A minibinder against Wolbachia peptide deformylase

A tryptophan, the only one in the target, stood out in this binding site. The target was peptide deformylase from an unclassified Wolbachia, an enzyme that removes the formyl group from newly made proteins. Every structure and outcome here was computed, and none was measured.

Target sequence: MPKLPIVIAPDERLVTRASEITEITDKIKELVNNMFETVEYADGFGLASVQIGVLKRVFVTRIPQEYQDEEPQYQSIGSFCMINPEITELSEEQVVLTEGCLSIPEQSHEIKRPKYLTVKYKDLDNVEQMMKASGWLARCIQHELDHLNGILYIRHLSKLKYDMAMKKAQKIKKQYE

Starting binder, 75 residues: MSREELLAVRRPFVAEAEDERTRRAVIAAFDFYRDNPEERFALLFRLFRFPRLRRRVRALRRLLSRATGEPLGFL

Structure prediction before any mutation:
């Protein structure tokens, strides 16, 4: 993993709430470009800025076309930059999907989360956007917003499973050092 | 995936490994997966650490995703 600047758990930056972005500067645009390049290189579905050590409220998504679902009223795929994202609606209906995280290498867990959502966010042109999401895009948005709130996805596991996952993560992190 | 299919999938990874250490890591990753078939992310992640194998890892991810119905993408 010699050229990927991904923050690996355990790390305090991954459990710290990221700060709001008050102005979309050229520096923020450079950050976002780097995030898109990083997630593409890693073949990932999403990346939060905290995962590259920048504690600002921005994430990117990268859900490939082949994951398009049959919910035409919702967005289920695509590459988006979401600044200061806020989920304004979550469905009561939930779905279990297997999640993995670039910051918790070599692990995956089944996670239950709402199936649909509505997210409000700013794009790079500082335009407010409202999106209804389903499928893997909805799952990705929830996962990445958790990162911005200092929440790793393994927090959704039982306490016992969480403790085991963090111990495993610490062991694996030492192998990457 | 059958044992024979797994060995066929592994063959190009071993052939394209740039040195002996990488070759051993590839074999070890596939042996681990053979013995723990639910550990698909571990297999992909261990192989992903070798930049010269990235295209093959993407192909493997898609193969495993089709076989399981899970996208196996990192969120």
């Amino acid at each position: 993993m010699p050229k990927l600047p991904i923050v690996i758990a355990p790390d305090e930056r991954l459990v710290t709430r990221a700060s709001e972005i008050t102005e979309i500067t050229d520096k923020i645009k450079e950050l976002v470009n780097n995030m898109f390049e990083t997630v593409e290189y890693a073949d990932g579905f999403g990346l939060a800025s905290v995962q590259i050590g920048v504690l600002k409220r921005v994430f990117v998504t990268r859900i490939p076309q082949e994951y398009q679902d049959e919910e035409p009223q919702y967005q289920s795929i695509g590459s988006f930059c979401m600044i200061n994202p806020e989920i304004t609606e979550l469905s009561e209906e939930q779905v279990v999907l297997t999640e993995g995280c670039l910051s918790i290498p070599e692990q995956s867990h089944e996670i239950k989360r709402p199936k649909y959502l509505t997210v409000k966010y700013k794009d790079l042109d500082n335009v407010e956007q409202m999106m209804k999401a389903s499928g893997w895009l909805a799952r990705c948005i929830q996962h990445e917003l958790d990162h911005l709130n200092g929440i790793l996805y393994i927090r959704h596991l039982s306490k016992l499973k969480y403790d085991m996952a963090m111990k495993k993560a610490q062991k694996i992190k030492k192998q990457y050092e | 995936m059958s044992r024979e299919e797994l060995l066929a999938v592994r063959r190009p990874f071993v052939a394209e490994a740039e040195d002996e250490r990488t070759r051993r890591a590839v074999i070890a990753a596939f042996d681990f997966y053979r013995d723990n078939p639910e550990e698909r992310f571990a297999l992909l992640f261990r192989l992903f650490r070798f930049p010269r194998l990235r295209r093959r890892v993407r192909a493997l991810r898609r193969l495993l995703s089709r076989a399981t119905g899970e996208p196996l993408g990192f969120l």

The binder's C-terminal loop lay beside that tryptophan, W136. Its third helix faced target residues around E106, and its fourth faced those around D43. Each round altered the working design, meaning the best so far, and was compared with it.

Round 1. F74D was far inferior by the score and was dropped. In the binder's terminal loop, F74 had leaned on target L102 and formed a backbone hydrogen bond with target F45. With aspartate, the binder could not be placed reliably. A charge probably suited this nonpolar spot poorly.

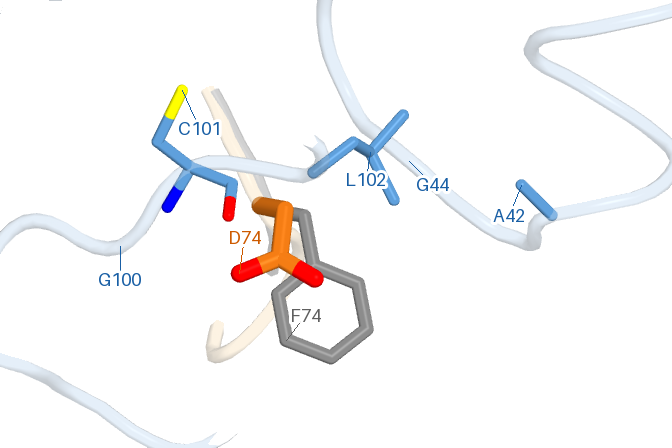
F74D near target A42, G44, G100, C101 and L102, with the old side chain gray, the new one orange and target residues blue. Dashes in these pictures mark polar contacts in a single prediction; the text goes by what most predictions agree on, which may be fewer bonds.

Round 2. A42V with P51I left the score essentially level, and neither was kept. In helix 3, valine touched target E106 as alanine had. In helix 4, isoleucine rested against target Y41, which proline had only grazed, but the extra nonpolar contact came with no net gain.

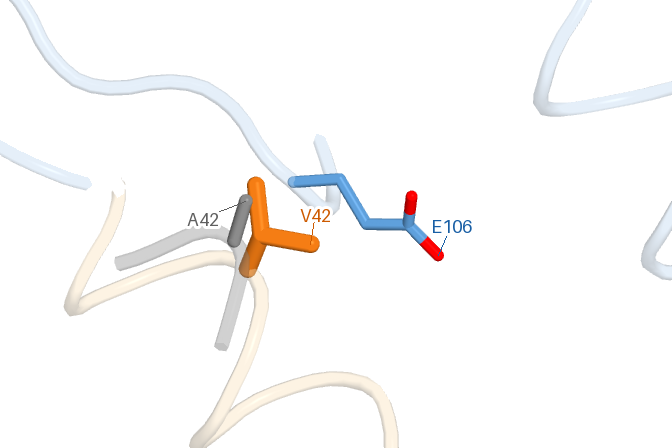
A42V beside target E106.

Round 3. The predicted effect of R49W with R61S was strongly negative, and both were discarded. Binder R49, in helix 3, had lacked a steady partner, whereas R61, in helix 4, had formed a salt bridge with target D43 and a hydrogen bond with Y67. The variant gave no trustworthy pose, so the added bulk and the lost polar contacts could not be weighed separately.

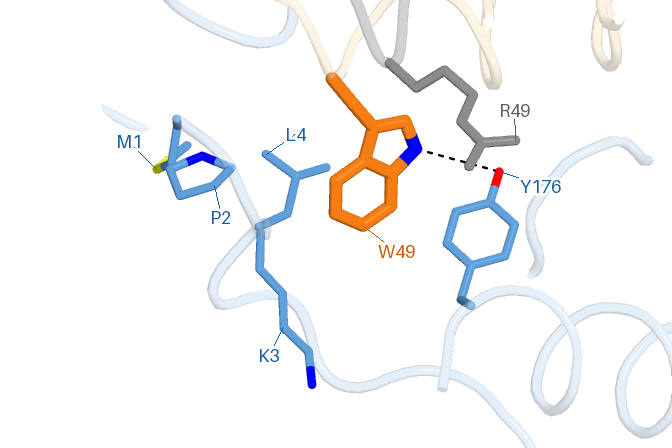
R49W with target M1, P2, K3, L4 and Y176.

Round 4. A42G with F48Q had little predicted effect, so the working design stood. Glycine nearly lost touch with target E106. In helix 3, glutamine traded phenylalanine's packing against target Y41 and A42 for a hydrogen bond to that alanine's backbone. Binder R61 lost its bond to target Y67, and binder R62 approached the like charge of target R62. The new hydrogen bond may have offset these costs.

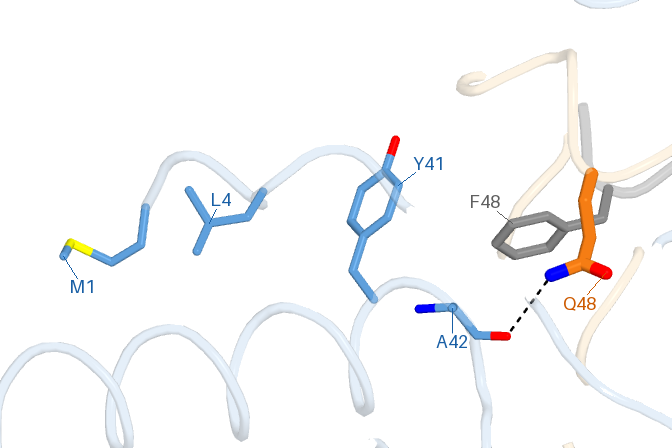
F48Q with target M1, L4, Y41 and A42.

Round 5. E39I with F74L proved inferior by the score and was set aside. Binder E39, in a loop, had just brushed target E106 and K168, while F74 had lain against L102. No dependable pose emerged. Leucine kept position 74 nonpolar, so perhaps the ring's shape mattered, although removing the glutamate could also have been responsible.

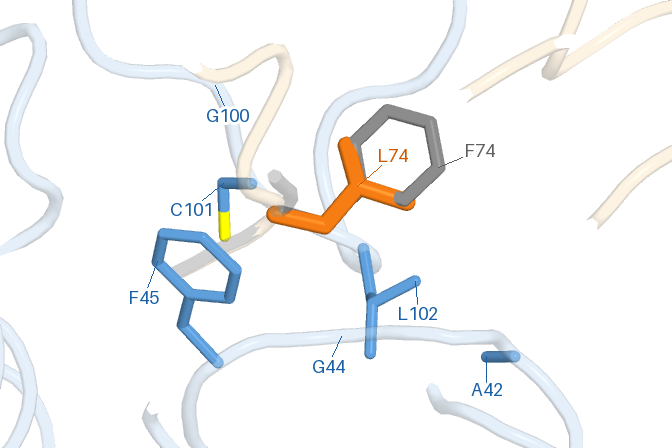
F74L with target A42, G44, F45, G100, C101 and L102.

Round 6. G73A was superior by the score and entered the working design. This glycine in the terminal loop had only skimmed target F45 and G100. Alanine nestled against target F45 and W136 and formed a backbone hydrogen bond with G100, though binder R61 lost its bond to Y67. The methyl group likely filled a small gap beside the rings while making the loop less flexible.

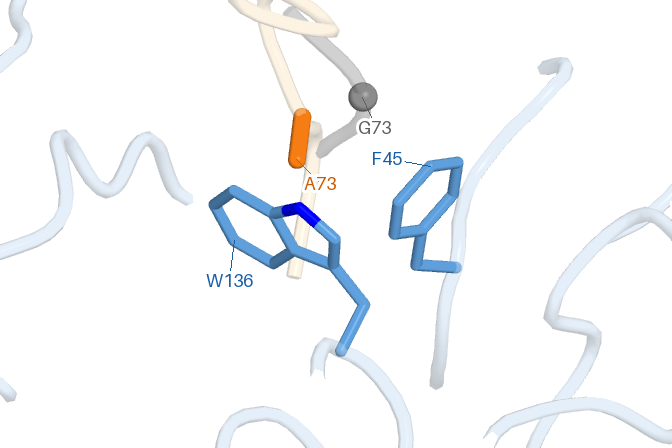
G73A beside target F45 and W136.

Round 7. For F41R with S65V, the predicted effect was negative, and neither was retained. In helix 3, binder F41 had contacted target G100 and S108, but arginine kept only S108. In helix 4, valine was as marginal against target Y67 as serine had been, while binder R49 picked up target Y176. A long, charged side chain may have fitted poorly at 41, but the substitutions were not tested apart.

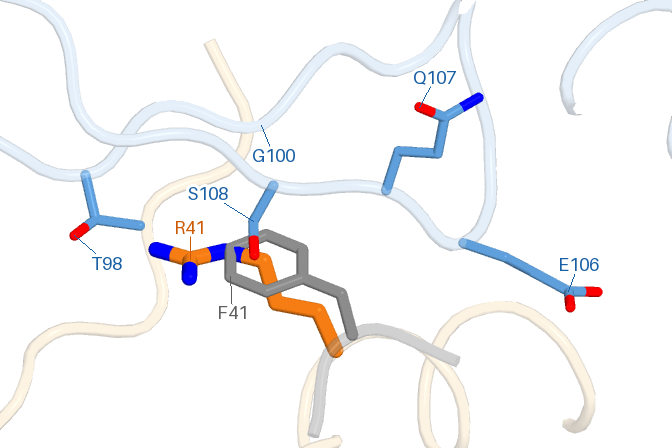
F41R with target T98, G100, E106, Q107 and S108.

Round 8. R58K with L75F had a positive predicted effect, and both were carried forward. In helix 4, lysine stayed against target D43 but lacked arginine's hydrogen bond to the E40 backbone. At the binder's C-terminus, phenylalanine kept leucine's pocket among target F45, E99, W136, R139, C140 and H143, along with the backbone bond to G100. Its backbone also bonded to Q51 and L102. Elsewhere, binder R49 and R61 gained packing against target Y176 and D43, respectively. The ring plausibly seated the terminus better in an aromatic pocket, though its share of the gain was not isolated.

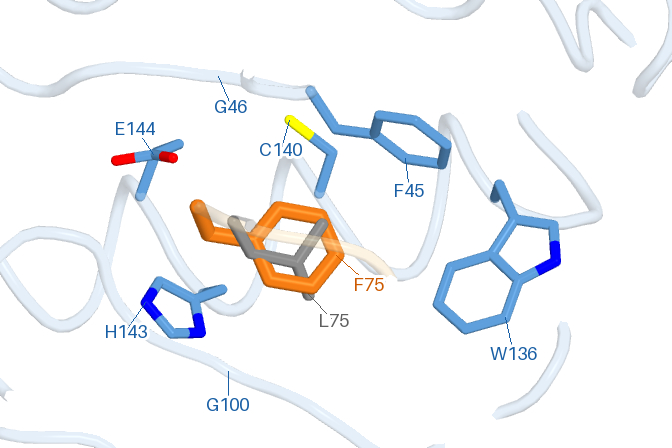
L75F among target F45, G46, G100, W136, C140, H143 and E144.

Round 9. F45I with P51W came out far inferior by the score, and the pair was rejected. Binder F45, in helix 3, had covered target L102, P105 and E106, with a backbone hydrogen bond to Y176. Binder P51 had hardly reached target Y41. The variant's position was uncertain. Isoleucine may have covered that patch poorly, or tryptophan may have crowded the start of helix 4.

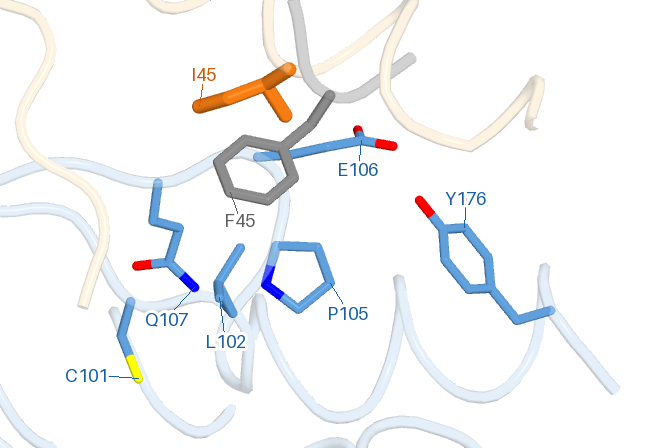
F45I with target C101, L102, P105, E106, Q107 and Y176.

Round 10. F45K with E70H had a large negative predicted effect and was abandoned. It removed both the binder's ring over target L102 and P105 and the loop glutamate that had hydrogen-bonded to target T98. Again no reliable pose resulted. Two sharp declines involving binder F45 suggested that this patch preferred a flat, nonpolar partner, although each had included a second substitution.

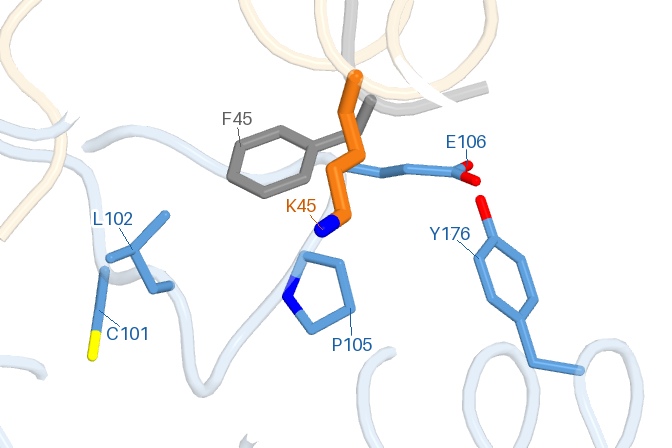
F45K with target C101, L102, P105, E106 and Y176.

Round 11. R61I was roughly neutral by the score and was not adopted. Binder R61 had held target D43 through packing, a salt bridge and a hydrogen bond to its backbone. Isoleucine preserved only the packing, but binder K58 took up a salt bridge with D43. A neighboring positive charge apparently could stand in for the arginine.

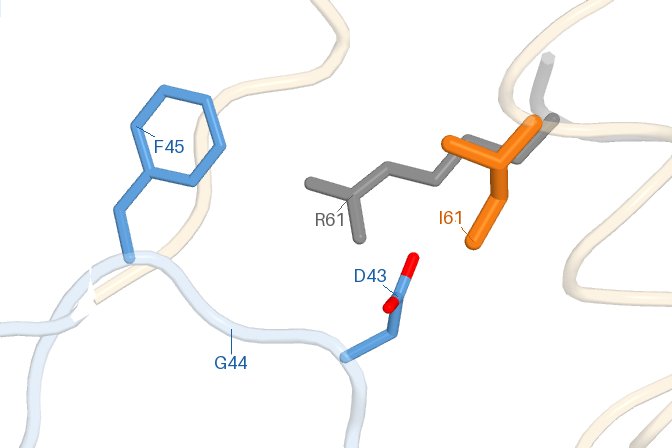
R61I beside target D43, G44 and F45.

Round 12. R61P with F74Y was inferior by the score, leaving the working design unchanged. Tyrosine kept phenylalanine's contacts, added packing against target A42, D43, G44 and G100, and hydrogen-bonded to the backbones of A42 and D43. However, proline all but lost D43, and binder P71 came away from target F45. Proline may have distorted helix 4, masking any benefit from tyrosine.

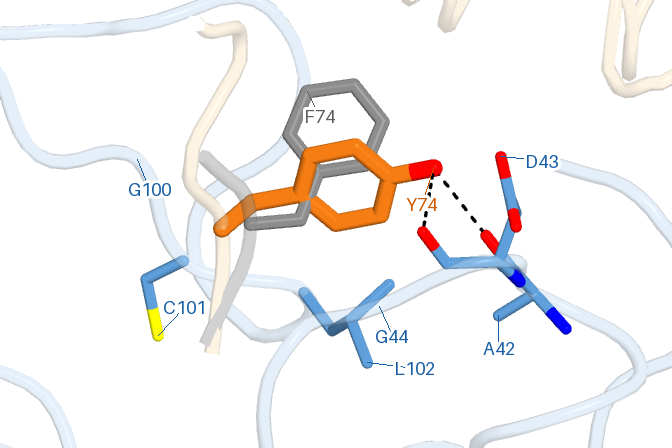
F74Y with target A42, D43, G44, G100, C101 and L102.

Round 13. The predicted effect of P71L with F75D was sharply negative, and neither survived. Binder P71 had rested on target F45, Y67 and W136, and F75 had filled the adjoining pocket. No credible placement remained. Burying aspartate among aromatic residues was probably costly, and losing proline may also have loosened the loop.

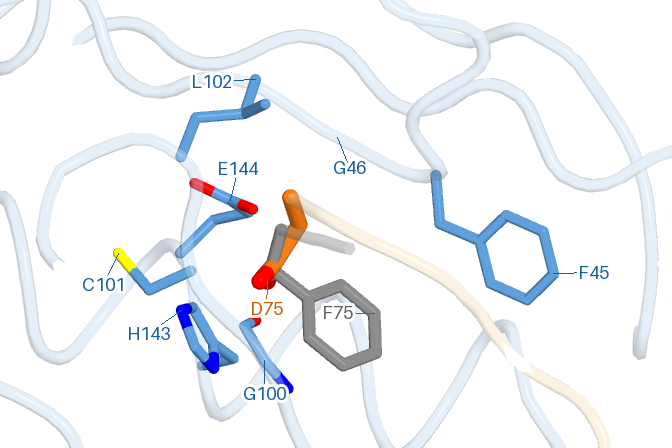
F75D with target F45, G46, G100, C101, L102, H143 and E144.

Round 14. A42K ranked as inferior by the score and was left out. Lysine at this helix 3 position touched target E106, as alanine had, but formed no salt bridge despite its opposite charge. The contacts did not explain the decline. Since valine and glycine had been tolerated in paired substitutions, the position perhaps preferred something compact and uncharged.

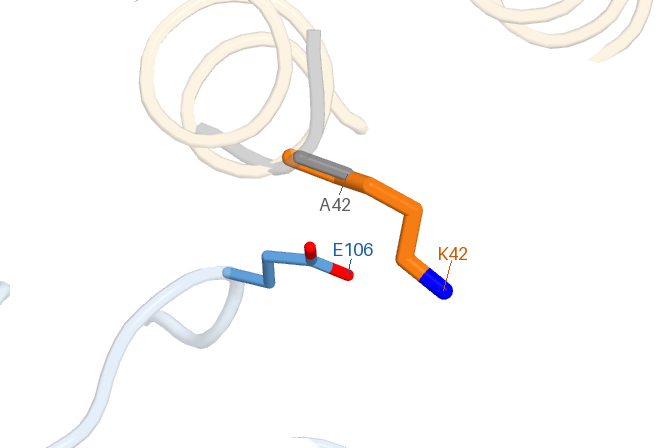
A42K beside target E106.

Round 15. F41A with R55E was superior by the score, and both joined the working design. Binder F41 had by then been lying against target G100, Q107 and S108. Alanine met E106 and Q107 instead, and binder F74 gained contact with G100. Position 55, in helix 4, had no lasting target contact before or after. A small residue at 41 may have left room that neither phenylalanine nor arginine allowed, but the charge reversal at 55 could also have contributed.

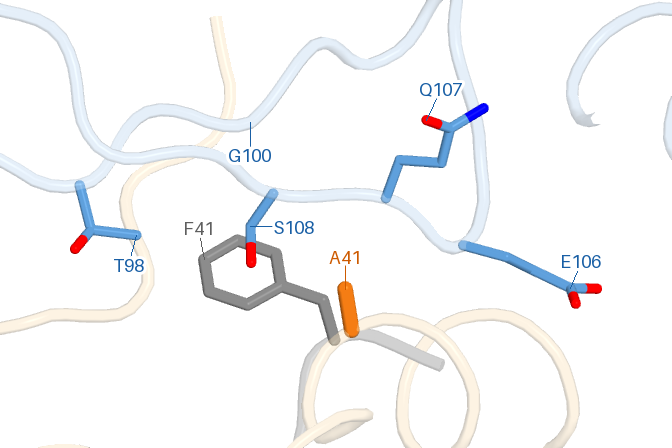
F41A with target T98, G100, E106, Q107 and S108.

Round 16. F48M with T68L brought a positive predicted effect, and both were kept. Methionine retained phenylalanine's contact with target A42 but gave up Y41. Position 68, in helix 4, made no sustained target contact in either form, and binder R61 lost its hydrogen bond to the D43 backbone. These contacts did not account for the gain, though leucine's greater tendency to form helices may have helped.

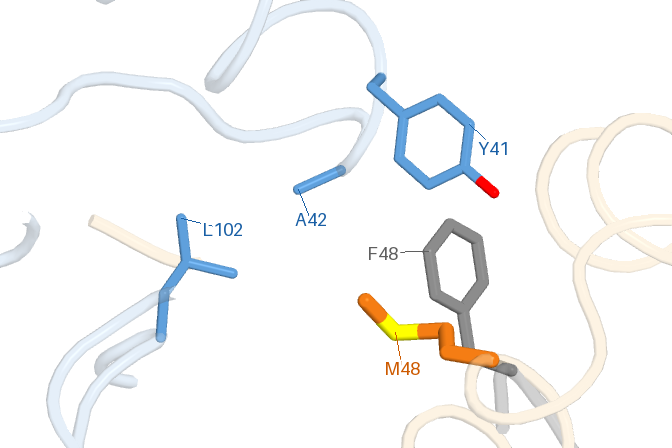
F48M with target Y41, A42 and L102.

Round 17. E5T with L6T was far inferior by the score and was discarded. Neither helix 1 position engaged the target steadily, before or after. Yet binder E39 lost a salt bridge to target K168 and E70 its hydrogen bond to T98, while binder R61 regained its bond to the D43 backbone. Adjacent threonines, which are poor helix formers, may have unsettled the fold and disturbed the interface indirectly.

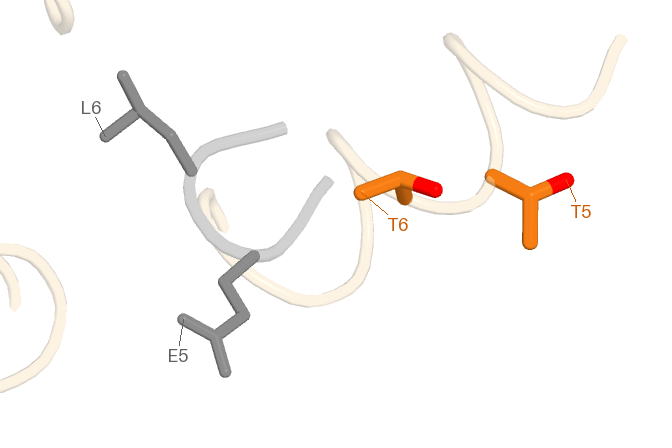
E5T and L6T, with the old binder laid onto the new pose and no target residue close enough to be drawn.

The best design overall came from round 16 and carried F41A, F48M, R55E, R58K, T68L, G73A and L75F. It was far superior to the start by the score, and its interface was predicted with confidence.

Final binder: MSREELLAVRRPFVAEAEDERTRRAVIAAFDFYRDNPEERAALLFRLMRFPRLRERVKALRRLLSRALGEPLAFF

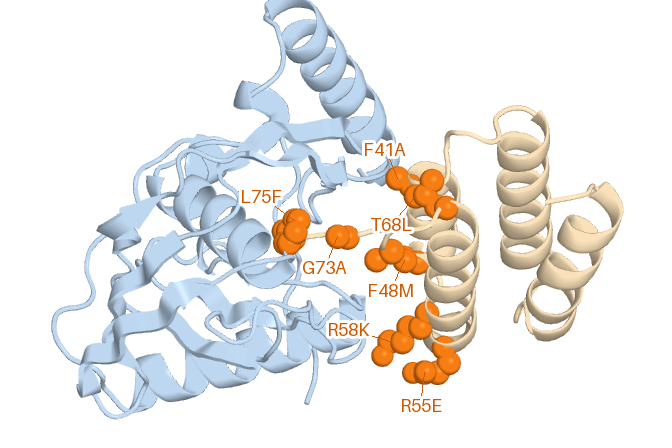
The whole final complex, with the target pale blue, the binder pale orange and side chains that differ from the start as orange spheres.

The predictions favored a binder anchored by its terminal loop. They preferred phenylalanine at 75 in the pocket around target F45, W136 and H143, an aromatic ring at 74 beside target L102, and alanine at 73 and proline at 71 against target F45 and W136. The loop's backbone supplied hydrogen bonds to target F45, Q51, G100 and L102.

Along the binder's helices, the predictions favored phenylalanine at 45 over target L102 and P105, small uncharged residues at 41 and 42, and a positive charge at 58 or 61 near target D43. Position 48 appeared more permissive. Binder E39, R46, R62 and E70 provided polar links to target K168, E106, E66 and T98, respectively.

The predictions disfavored charges at the binder's aromatic anchors 45, 74 and 75, long basic side chains at 41 and 42, and helix-weakening substitutions even far from the target. Most of these preferences rested on paired substitutions, so they remained inferences about individual residues.